The target is a bacterial NADH dehydrogenase: MDRQSIIKQFEPVKDNLLNILHALQNSNPENYLSVDDLKLVSHYLNITYSSVYGVVKYYSMFSLKPRGKYVIRICKSPMCHMIGNKEIIDGLKETGYKLGETSGDKLFSVEETECLGRCAKAPALMINDKTYTALDRKKLKELIQSIKLNEQNTK

The starting binder is an antibody Fv: VH: EVQLVESGGGLVQPGGSLRLSCAASGFTLIVFKMNWVRQAPGKGLEWVSYISGSRGTKYYADSVKGRFTISRDNAKNSLYLQMNSLRAEDTAVYYCARSGFFYTGLGVRYKIDYWGQGTLVTVSS VL: DIVMTQSPLSLPVTPGEPASISCRSSQSLDELYVEPDLDWYLQKPGQSPQLLIYLDSKRYSGVPDRFSGSGSGTDFTLKISRVEAEDVGVYYCMQDGLLRTFGQGTRLEIK

Folding the sequences together gives this model.
């Protein structure tokens, strides 16, 4: 897992900035971008560190801190909050999973993201690539438990 | 040049097992979400499974859950599908497929942009 | 799961004429800030599938501009403005919002 070999798959042009950042994050076992990653990208593309940092902060799929194996993303749109995603956030707090944090066992991270496109089916969330709709607190707890059970059975 | 080459297909009896392989070249496999998609003879496409990034999270269609296991070997840049408890309805050409990055505003979507040639699995007594 | 239903299942077309393929989803694919998450694939005879259209209306690299996609909600359409012999094959729509699901396919043939 050599960061240089991952970066060099892409031509050193500014148009590849998002692709390079995404590839580095996806290859990282903790699914984030380190300061060293940003410095390597800055050097490779011949752009400032602050430009790279700004892109990472702007786009919702990037993280500057380690994330769990399952990333729970909740729509931050006021519309989604009004429809019912507040109940999902509150339910996660009740189970010990706080917005903006990674669980101690590094299994879950909870993040806000731009609209998931599922407002008509709220309450909704995304876990990694899979969207779950029409949730209530009970369904949320069952979903979390099923993921935990699956992790125990595959380890 | 991106290439995906499947192998390991063949004839197997119901209840049997088979392991499919997919050798990837022209890209680093761990960077991309990797899929298995199958097509029964004369029928349409059916998504089977995918595995994501270094986190290795795995997803399966209900029709194969509990019987199939997707995996990868990063040193060999290869994707695998272990198929157990095979049934006649699992008879299909199995494609290895890569999902690339397709950016949307401030987010990303993952769309299959490259497919292998497929390998035939026949489950018959 | 979201069921994707295509029509027609078989579409004979005279070369040079337009063709239209419909895809309906069992749930809305609308999104607030992005195009619907609906893709189109073509499988030419004896070949693996290939991406044509992604996110409802965006042409993948190298796809001729005679192909266009449109739609919203549950109803989506792939149009070919002038069918050519090389367009023969089976067209699949696919949704990618939940688990990935394909339509049953539309076989385009030359009359």
């Amino acid at each position: 897992m050599d960061r240089q070999s991952i970066i060099k798959q892409f031509e050193p042009v500014k148009d590849n900035l998002l692709n390079i950042l995404h590839a580095l994050q996806n290859s990282n076992p903790e699914n984030y971008l380190s300061v060293d990653d940003l410095k390597l990208v800055s050097h490779y593309l011949n752009i400032t560190y602050s430009s790279v940092y700004g892109v990472v902060k702007y786009y919702s799929m990037f993280s500057l801190k380690p994330r769990g194996k399952y990333v729970i993303r909740i729509c931050k749109s006021p519309m989604c909050h009004m429809i019912g995603n507040k109940e999902i956030i509150d339910g996660l707090k009740e189970t010990g999973y706080k917005l903006g944090e990674t669980s101690g066992d590094k299994l879950f991270s909870v993040e806000e993201t731009e609209c998931l496109g599922r407002c008509a089916k709220a309450p909704a969330l995304m876990i990694n690539d899979k969207t779950y709709t029409a949730l209530d607190r009970k369904k949320l707890k069952e979903l979390i438990q099923s993921i935990k059970l699956n992790e125990q059975n595959t380890k | 040049e991106v290439q995906l080459v499947e192998s390991g297909g063949g004839l197997v009896q119901p209840g049997g097992s088979l392991r499919l392989s997919c050798a990837a070249s022209g890209f680093t496999l761990i960077v991309f979400k990797m899929n298995w998609v199958r097509q029964a003879p004369g029928k349409g496409l059916e998504w089977v499974s995918y595995i994501s990034g270094s986190r290795g999270t795995k997803y399966y269609a209900d029709s194969v859950k509990g019987r199939f296991t997707i995996s990868r070997d990063n040193a060999k840049n290869s994707l695998y599908l272990q198929m157990n408890s095979l049934r006649a309805e699992d008879t299909a050409v199995y494609y290895c497929a890569r999902s690339g990055f397709f950016y949307t505003g401030l987010g990303v979507r993952y769309k299959i942009d490259y497919w292998g040639q497929g390998t035939l699995v026949t489950v018959s007594s | 799961d979201i069921v994707m239903t295509q029509s027609p299942l078989s579409l004979p077309v005279t070369p040079g004429e337009p063709a239209s393929i419909s895809c309906r989803s069992s749930q809305s694919l609308d999104e607030l800030y992005v195009e619907p998450d609906l893709d189109w694939y073509l499988q030419k005879p004896g070949q693996s599938p290939q991406l044509l259209i992604y996110l409802d209306s965006k042409r993948y690299s190298g796809v001729p501009d005679r192909f266009s996609g449109s739609g919203s909600g549950t109803d989506f359409t792939l149009k070919i403005s002038r069918v050519e012999a090389e367009d023969v094959g089976v067209y699949y729509c696919m949704q990618d919002g939940l688990l990935r699901t394909f339509g049953q396919g539309t076989r385009l043939e030359i009359k």

Binder residues are marked HC (heavy chain) or LC (light chain) and numbered sequentially along each chain. Unmarked residues belong to the target.

The site includes a helix bearing N19, H22, A23 and N26, which HC V31 and the third heavy-chain loop cover. The second heavy-chain loop reaches K69 and Y70, HC K33 forms a salt bridge with D129, and the light chain lies near R118. All structures and outcomes here are computed predictions, not laboratory measurements. Each mutant is made from and compared with the best design so far, called the reference.

## Mutant 1: HC T57I

In the HC T57I mutant, predicted binding is stronger than in the reference. Isoleucine rests against K69 and Y70 as threonine does, and its larger hydrocarbon surface probably suits the lysine stem and tyrosine ring better. The binder also shifts, bringing HC K58 to N150 and T154, and HC Y60 to T154, while giving up the hydrogen bond from HC Y50 to D129 and the salt bridge from LC E31 to R118. This mutant becomes the reference.

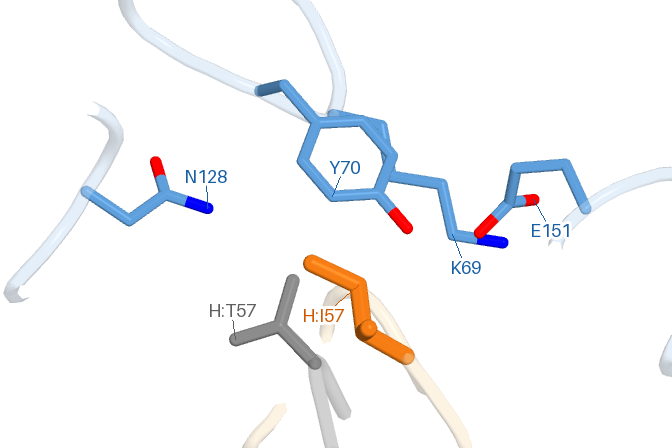
HC T57I near K69 and Y70, with the old side chain gray, the new one orange and target residues blue. Dashes in these pictures mark polar contacts in a single prediction; the text goes by what most predictions agree on, which may be fewer bonds.

## Mutant 2: HC F101G

The binder is modified through HC F101G, and its predicted affinity falls sharply. The phenylalanine ring lies against H22, whereas glycine makes no lasting contact, and nearby HC Y103 loses its hold on L18. Removing the ring probably both leaves a gap and loosens the loop. The edit is discarded.

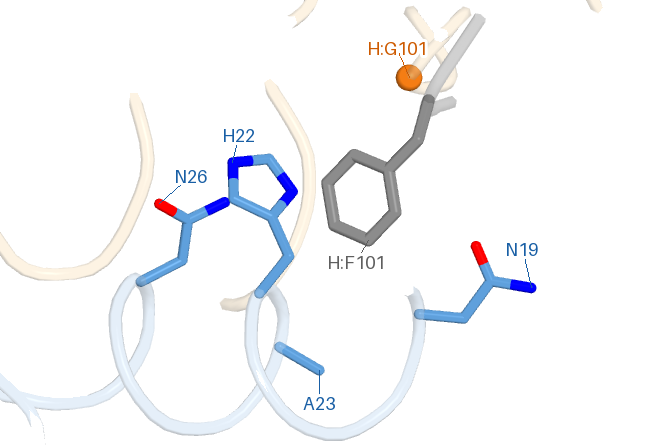
HC F101G beside N19, H22, A23 and N26.

## Mutant 3: HC Y110K

HC Y110K is predicted to be affinity-reducing. Tyrosine hydrogen-bonds to H22 and N26 and leans on D129, while lysine only grazes them. A positive charge near aspartate apparently cannot replace the ring and its hydroxyl. The reference stands.

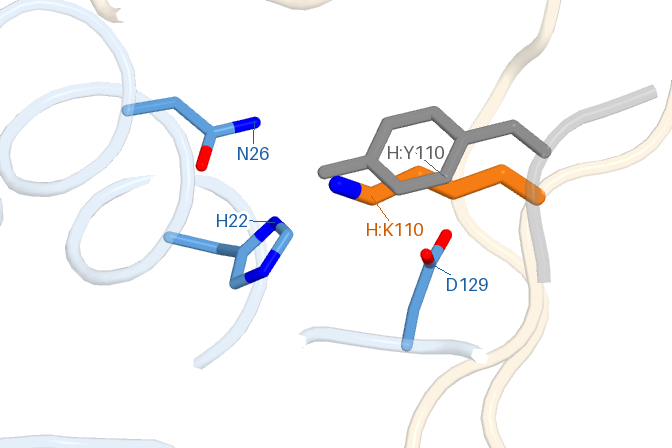
HC Y110K with H22, N26 and D129.

## Mutant 4: HC L106F/LC Y33N

With HC L106F/LC Y33N, modelled binding is about as strong as in the reference. HC F106 loses leucine's contact with target Y59 but retains target Y58 and the hydrogen bonds to S60, which use the binder's backbone. LC residue 33 is at the fringe before and after, which may explain its tolerance. Neither edit is kept.

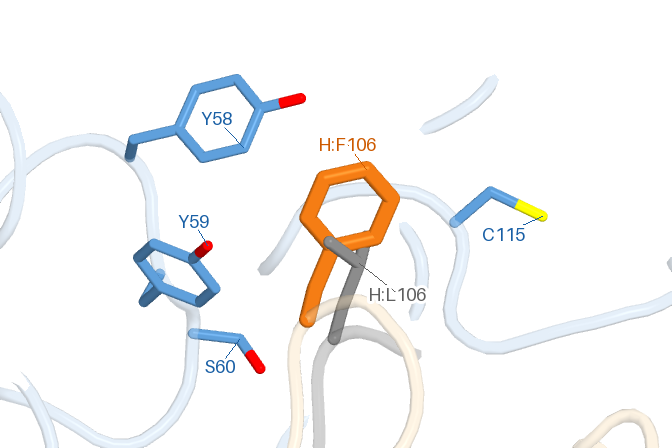
HC L106F beside target Y58, Y59 and S60.

## Mutant 5: HC T28E/F101Q

The binder receives HC T28E/F101Q, and its computed affinity drops steeply. HC E28 keeps the backbone hydrogen bond to Q9 but not threonine's side-chain bond. HC Q101 still meets H22, yet the binder shifts and HC Y60 leaves T154. Loss of the aromatic ring is a plausible cause, given mutant 2, although the two effects cannot be separated. Both edits are dropped.

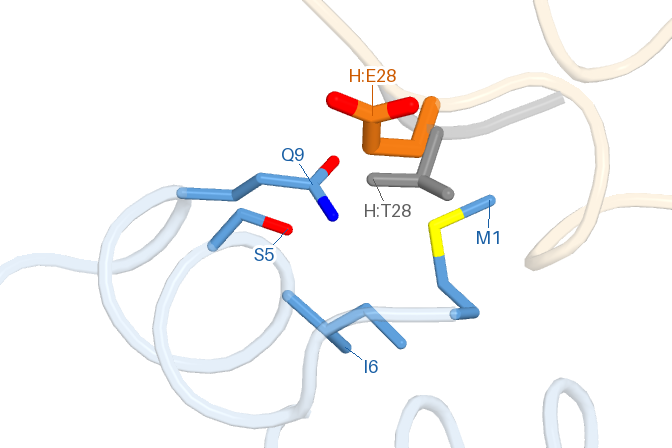
HC T28E near S5, I6 and Q9.

## Mutant 6: LC L32P/Y33F

The prediction for LC L32P/Y33F is reduced affinity. LC residue 32 moves from Y132 to G117 and A120, and LC F33 finds C115, whereas the tyrosine only skims the target. The binder's altered position takes HC K58 and HC Y60 off the helix bearing N150 and T154, which may outweigh the local gains. The reference is unchanged.

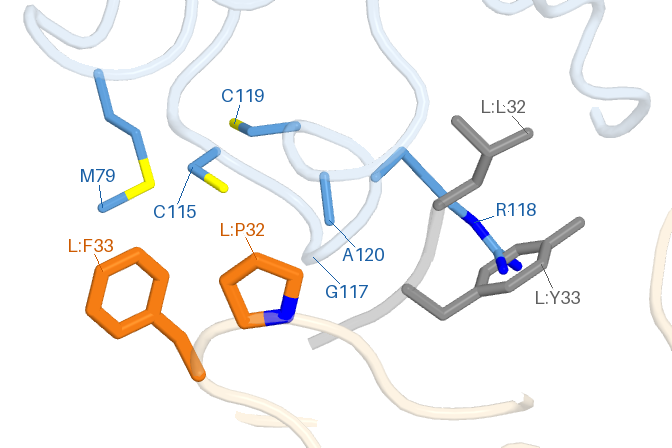
LC L32P/Y33F near C115, G117 and A120, with the old binder superposed on the new pose.

## Mutant 7: HC F101R/LC V34L

In the HC F101R/LC V34L mutant, predicted binding is much weaker than in the reference. Arginine still touches H22, but hydrogen bonds from HC Y103 to L18 and from HC L106 to S60 disappear. LC residue 34 hardly reaches the target in either form, so the likelier cause is a flexible, charged chain replacing a flat ring. Neither edit is retained.

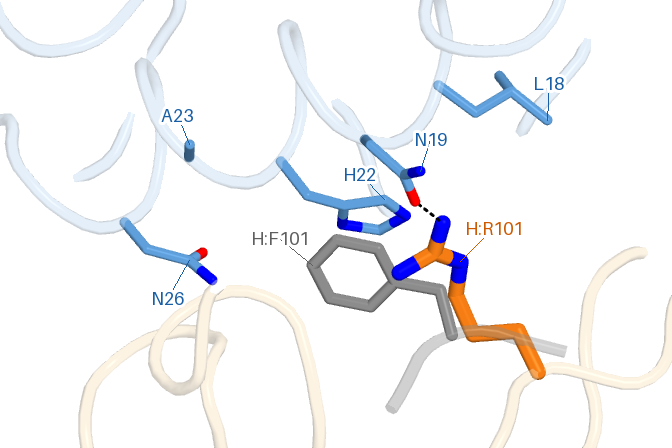
HC F101R with L18, N19, H22 and A23.

## Mutant 8: HC G53S/I57T

The binder is altered through HC G53S/I57T, and its expected affinity falls. Serine adds a hydrogen bond to the backbone of N26, and threonine trades packing against K69 for a hydrogen bond to N128. However, the binder shifts, and HC K58 and HC Y60 lose their contacts at N150 and T154. The new polar bonds seem not to compensate, and the reference stays.

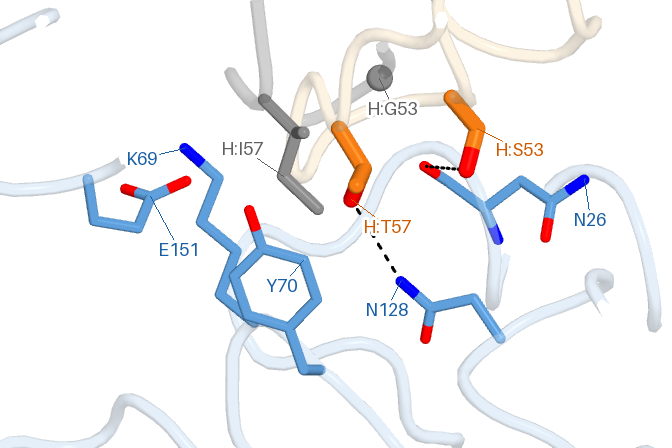
HC G53S/I57T among N26, K69, Y70 and N128.

## Mutant 9: HC K58F

HC K58F is computed to be affinity-reducing. Phenylalanine preserves the contact with T154, but the backbone hydrogen bond to N150 is lost. The bulky ring may keep the main chain from approaching properly. Lysine is retained.

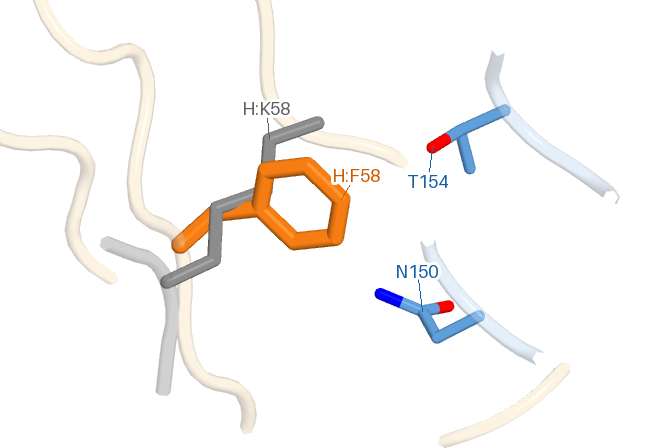
HC K58F beside N150 and T154, with the old binder superposed on the new pose.

## Mutant 10: HC V31A/S54A

With HC V31A/S54A, predicted binding is stronger than in the reference. HC A31 keeps valine's contacts with A23 and N26. HC A54 gives up the hydroxyl's hydrogen bonds but keeps its backbone bond to N26 and extends its packing from S27 to N28 and P29. HC F101 now reaches N19 and A23 as well. Smaller side chains may allow a closer fit, offsetting hydrogen bonds lost from HC T28 to Q9 and from HC L106 to S60. Neither edit can be credited alone, and both enter the new reference.

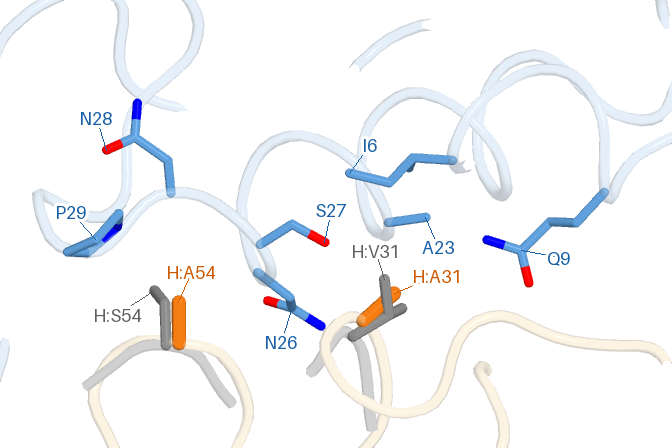
HC V31A/S54A with A23, N26, S27, N28 and P29.

## Mutant 11: HC F101I/LC Y33F

The binder takes on HC F101I/LC Y33F, and its modelled affinity declines. Isoleucine touches only H22, where phenylalanine spans N19, H22 and A23, suggesting that a hydrophobic side chain also needs the appropriate shape. LC residue 33 loses L116, which may contribute. Both edits are set aside.

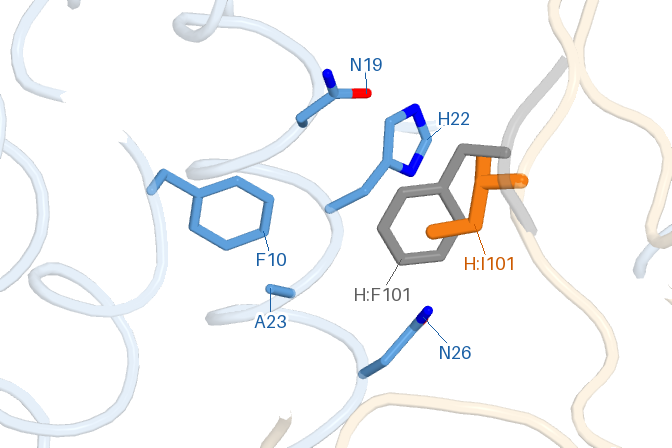
HC F101I beside N19, H22 and A23.

## Mutant 12: HC F32L/LC G97S

HC F32L/LC G97S is predicted to lower affinity. HC F32 brushes Q9 and F10, and LC G97 brushes K130, while neither replacement makes a stable contact. Such small changes in contact do not explain the result. The reference remains.

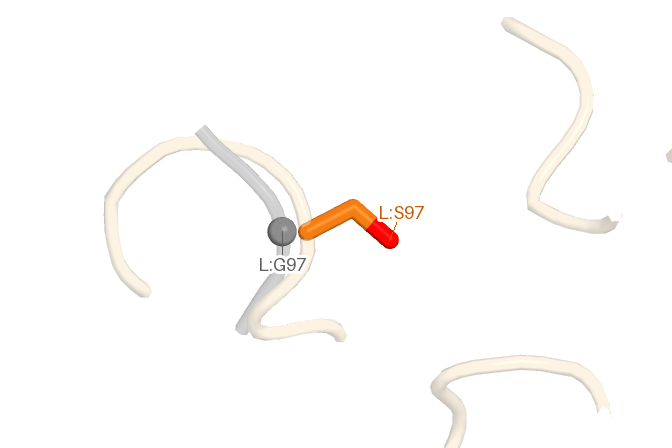
LC G97S, with no target residue near enough to be drawn.

## Mutant 13: HC F27R/Y110L

In the HC F27R/Y110L mutant, computed binding is far weaker than in the reference. Arginine gains a hydrogen bond to the backbone of Q9 and leucine still meets D129, although HC F101 loses N19. This hardly accounts for so large a drop, and either aromatic residue may help to shape the binder's own loops. Neither edit is carried forward.

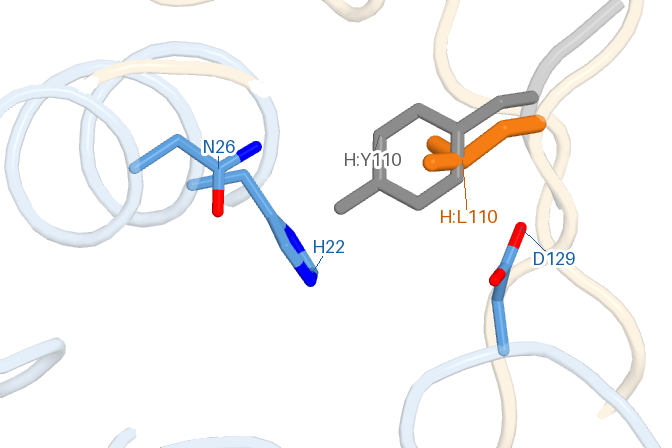
HC Y110L near H22, N26 and D129.

## Mutant 14: HC I57T

The binder is modified through HC I57T, and its predicted affinity falls. Threonine still contacts K69 and Y70, and HC Y50 regains its bond to D129, but hydrogen bonds from HC R55 to K69 and from HC K58 to N150 are lost. This reversal of the first edit suggests that isoleucine helps to position the surrounding loop. Isoleucine stays.

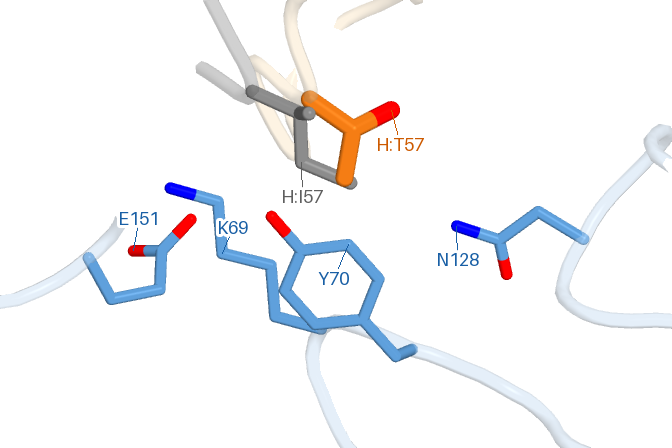
HC I57T with K69, Y70 and N128.

## Mutant 15: HC Y110W/LC G97T

HC Y110W/LC G97T is expected to be affinity-reducing. Tryptophan loses tyrosine's contact with D129 and only skims N26, while LC residue 97 remains peripheral. The larger ring may fit poorly, though replacing the glycine could also matter. The reference is kept.

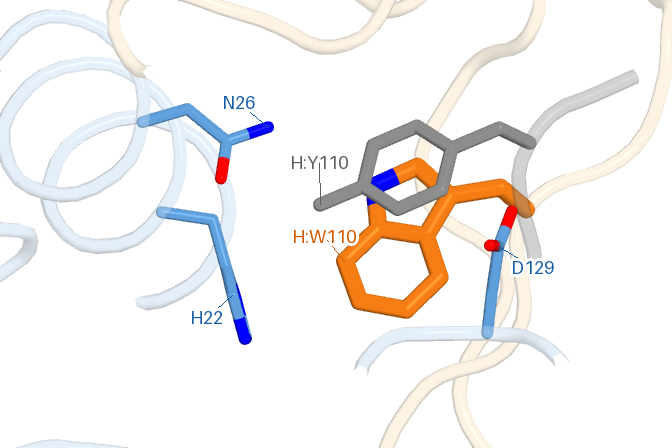
HC Y110W beside H22, N26 and D129.

## The final design

The best design is mutant 10, which carries HC V31A/S54A/T57I. Its interface is modelled with confidence, and it is predicted to bind far better than the starting antibody.

Its sequence is: VH: EVQLVESGGGLVQPGGSLRLSCAASGFTLIAFKMNWVRQAPGKGLEWVSYISGARGIKYYADSVKGRFTISRDNAKNSLYLQMNSLRAEDTAVYYCARSGFFYTGLGVRYKIDYWGQGTLVTVSS VL: DIVMTQSPLSLPVTPGEPASISCRSSQSLDELYVEPDLDWYLQKPGQSPQLLIYLDSKRYSGVPDRFSGSGSGTDFTLKISRVEAEDVGVYYCMQDGLLRTFGQGTRLEIK

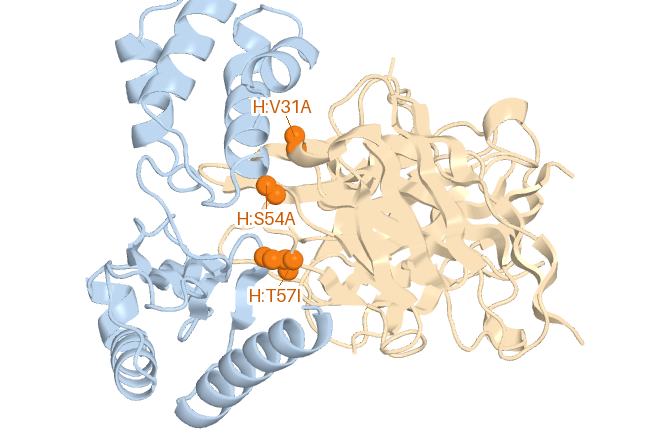
The final complex, with the target pale blue, the binder pale orange and side chains that differ from the start as orange spheres.

The predictions favor a binder that covers the H22 helix with phenylalanine at HC 101, accompanied by HC Y103 and HC V108, and keeps tyrosine at HC 110 beside D129. They favor hydrophobic isoleucine at HC 57 against K69 and Y70, lysine at HC 58 by N150 and T154, and small alanines, tested only as a pair, at HC 31 and HC 54 around N26. HC K33 and HC R55 supply polar contacts to D129 and N128, although neither is varied.

The changes to avoid are chiefly replacements of HC F101 or HC Y110, since every mutant containing one is predicted to bind more weakly, though most also carry a second edit. Threonine at HC 57 and phenylalanine at HC 58 are disfavored too. HC 106 and LC 33 appear more tolerant, but no mutant with a light-chain edit improves on its reference. Overall, the predictions favor close packing that preserves the placement of the heavy-chain loops over simply adding hydrogen bonds or charges.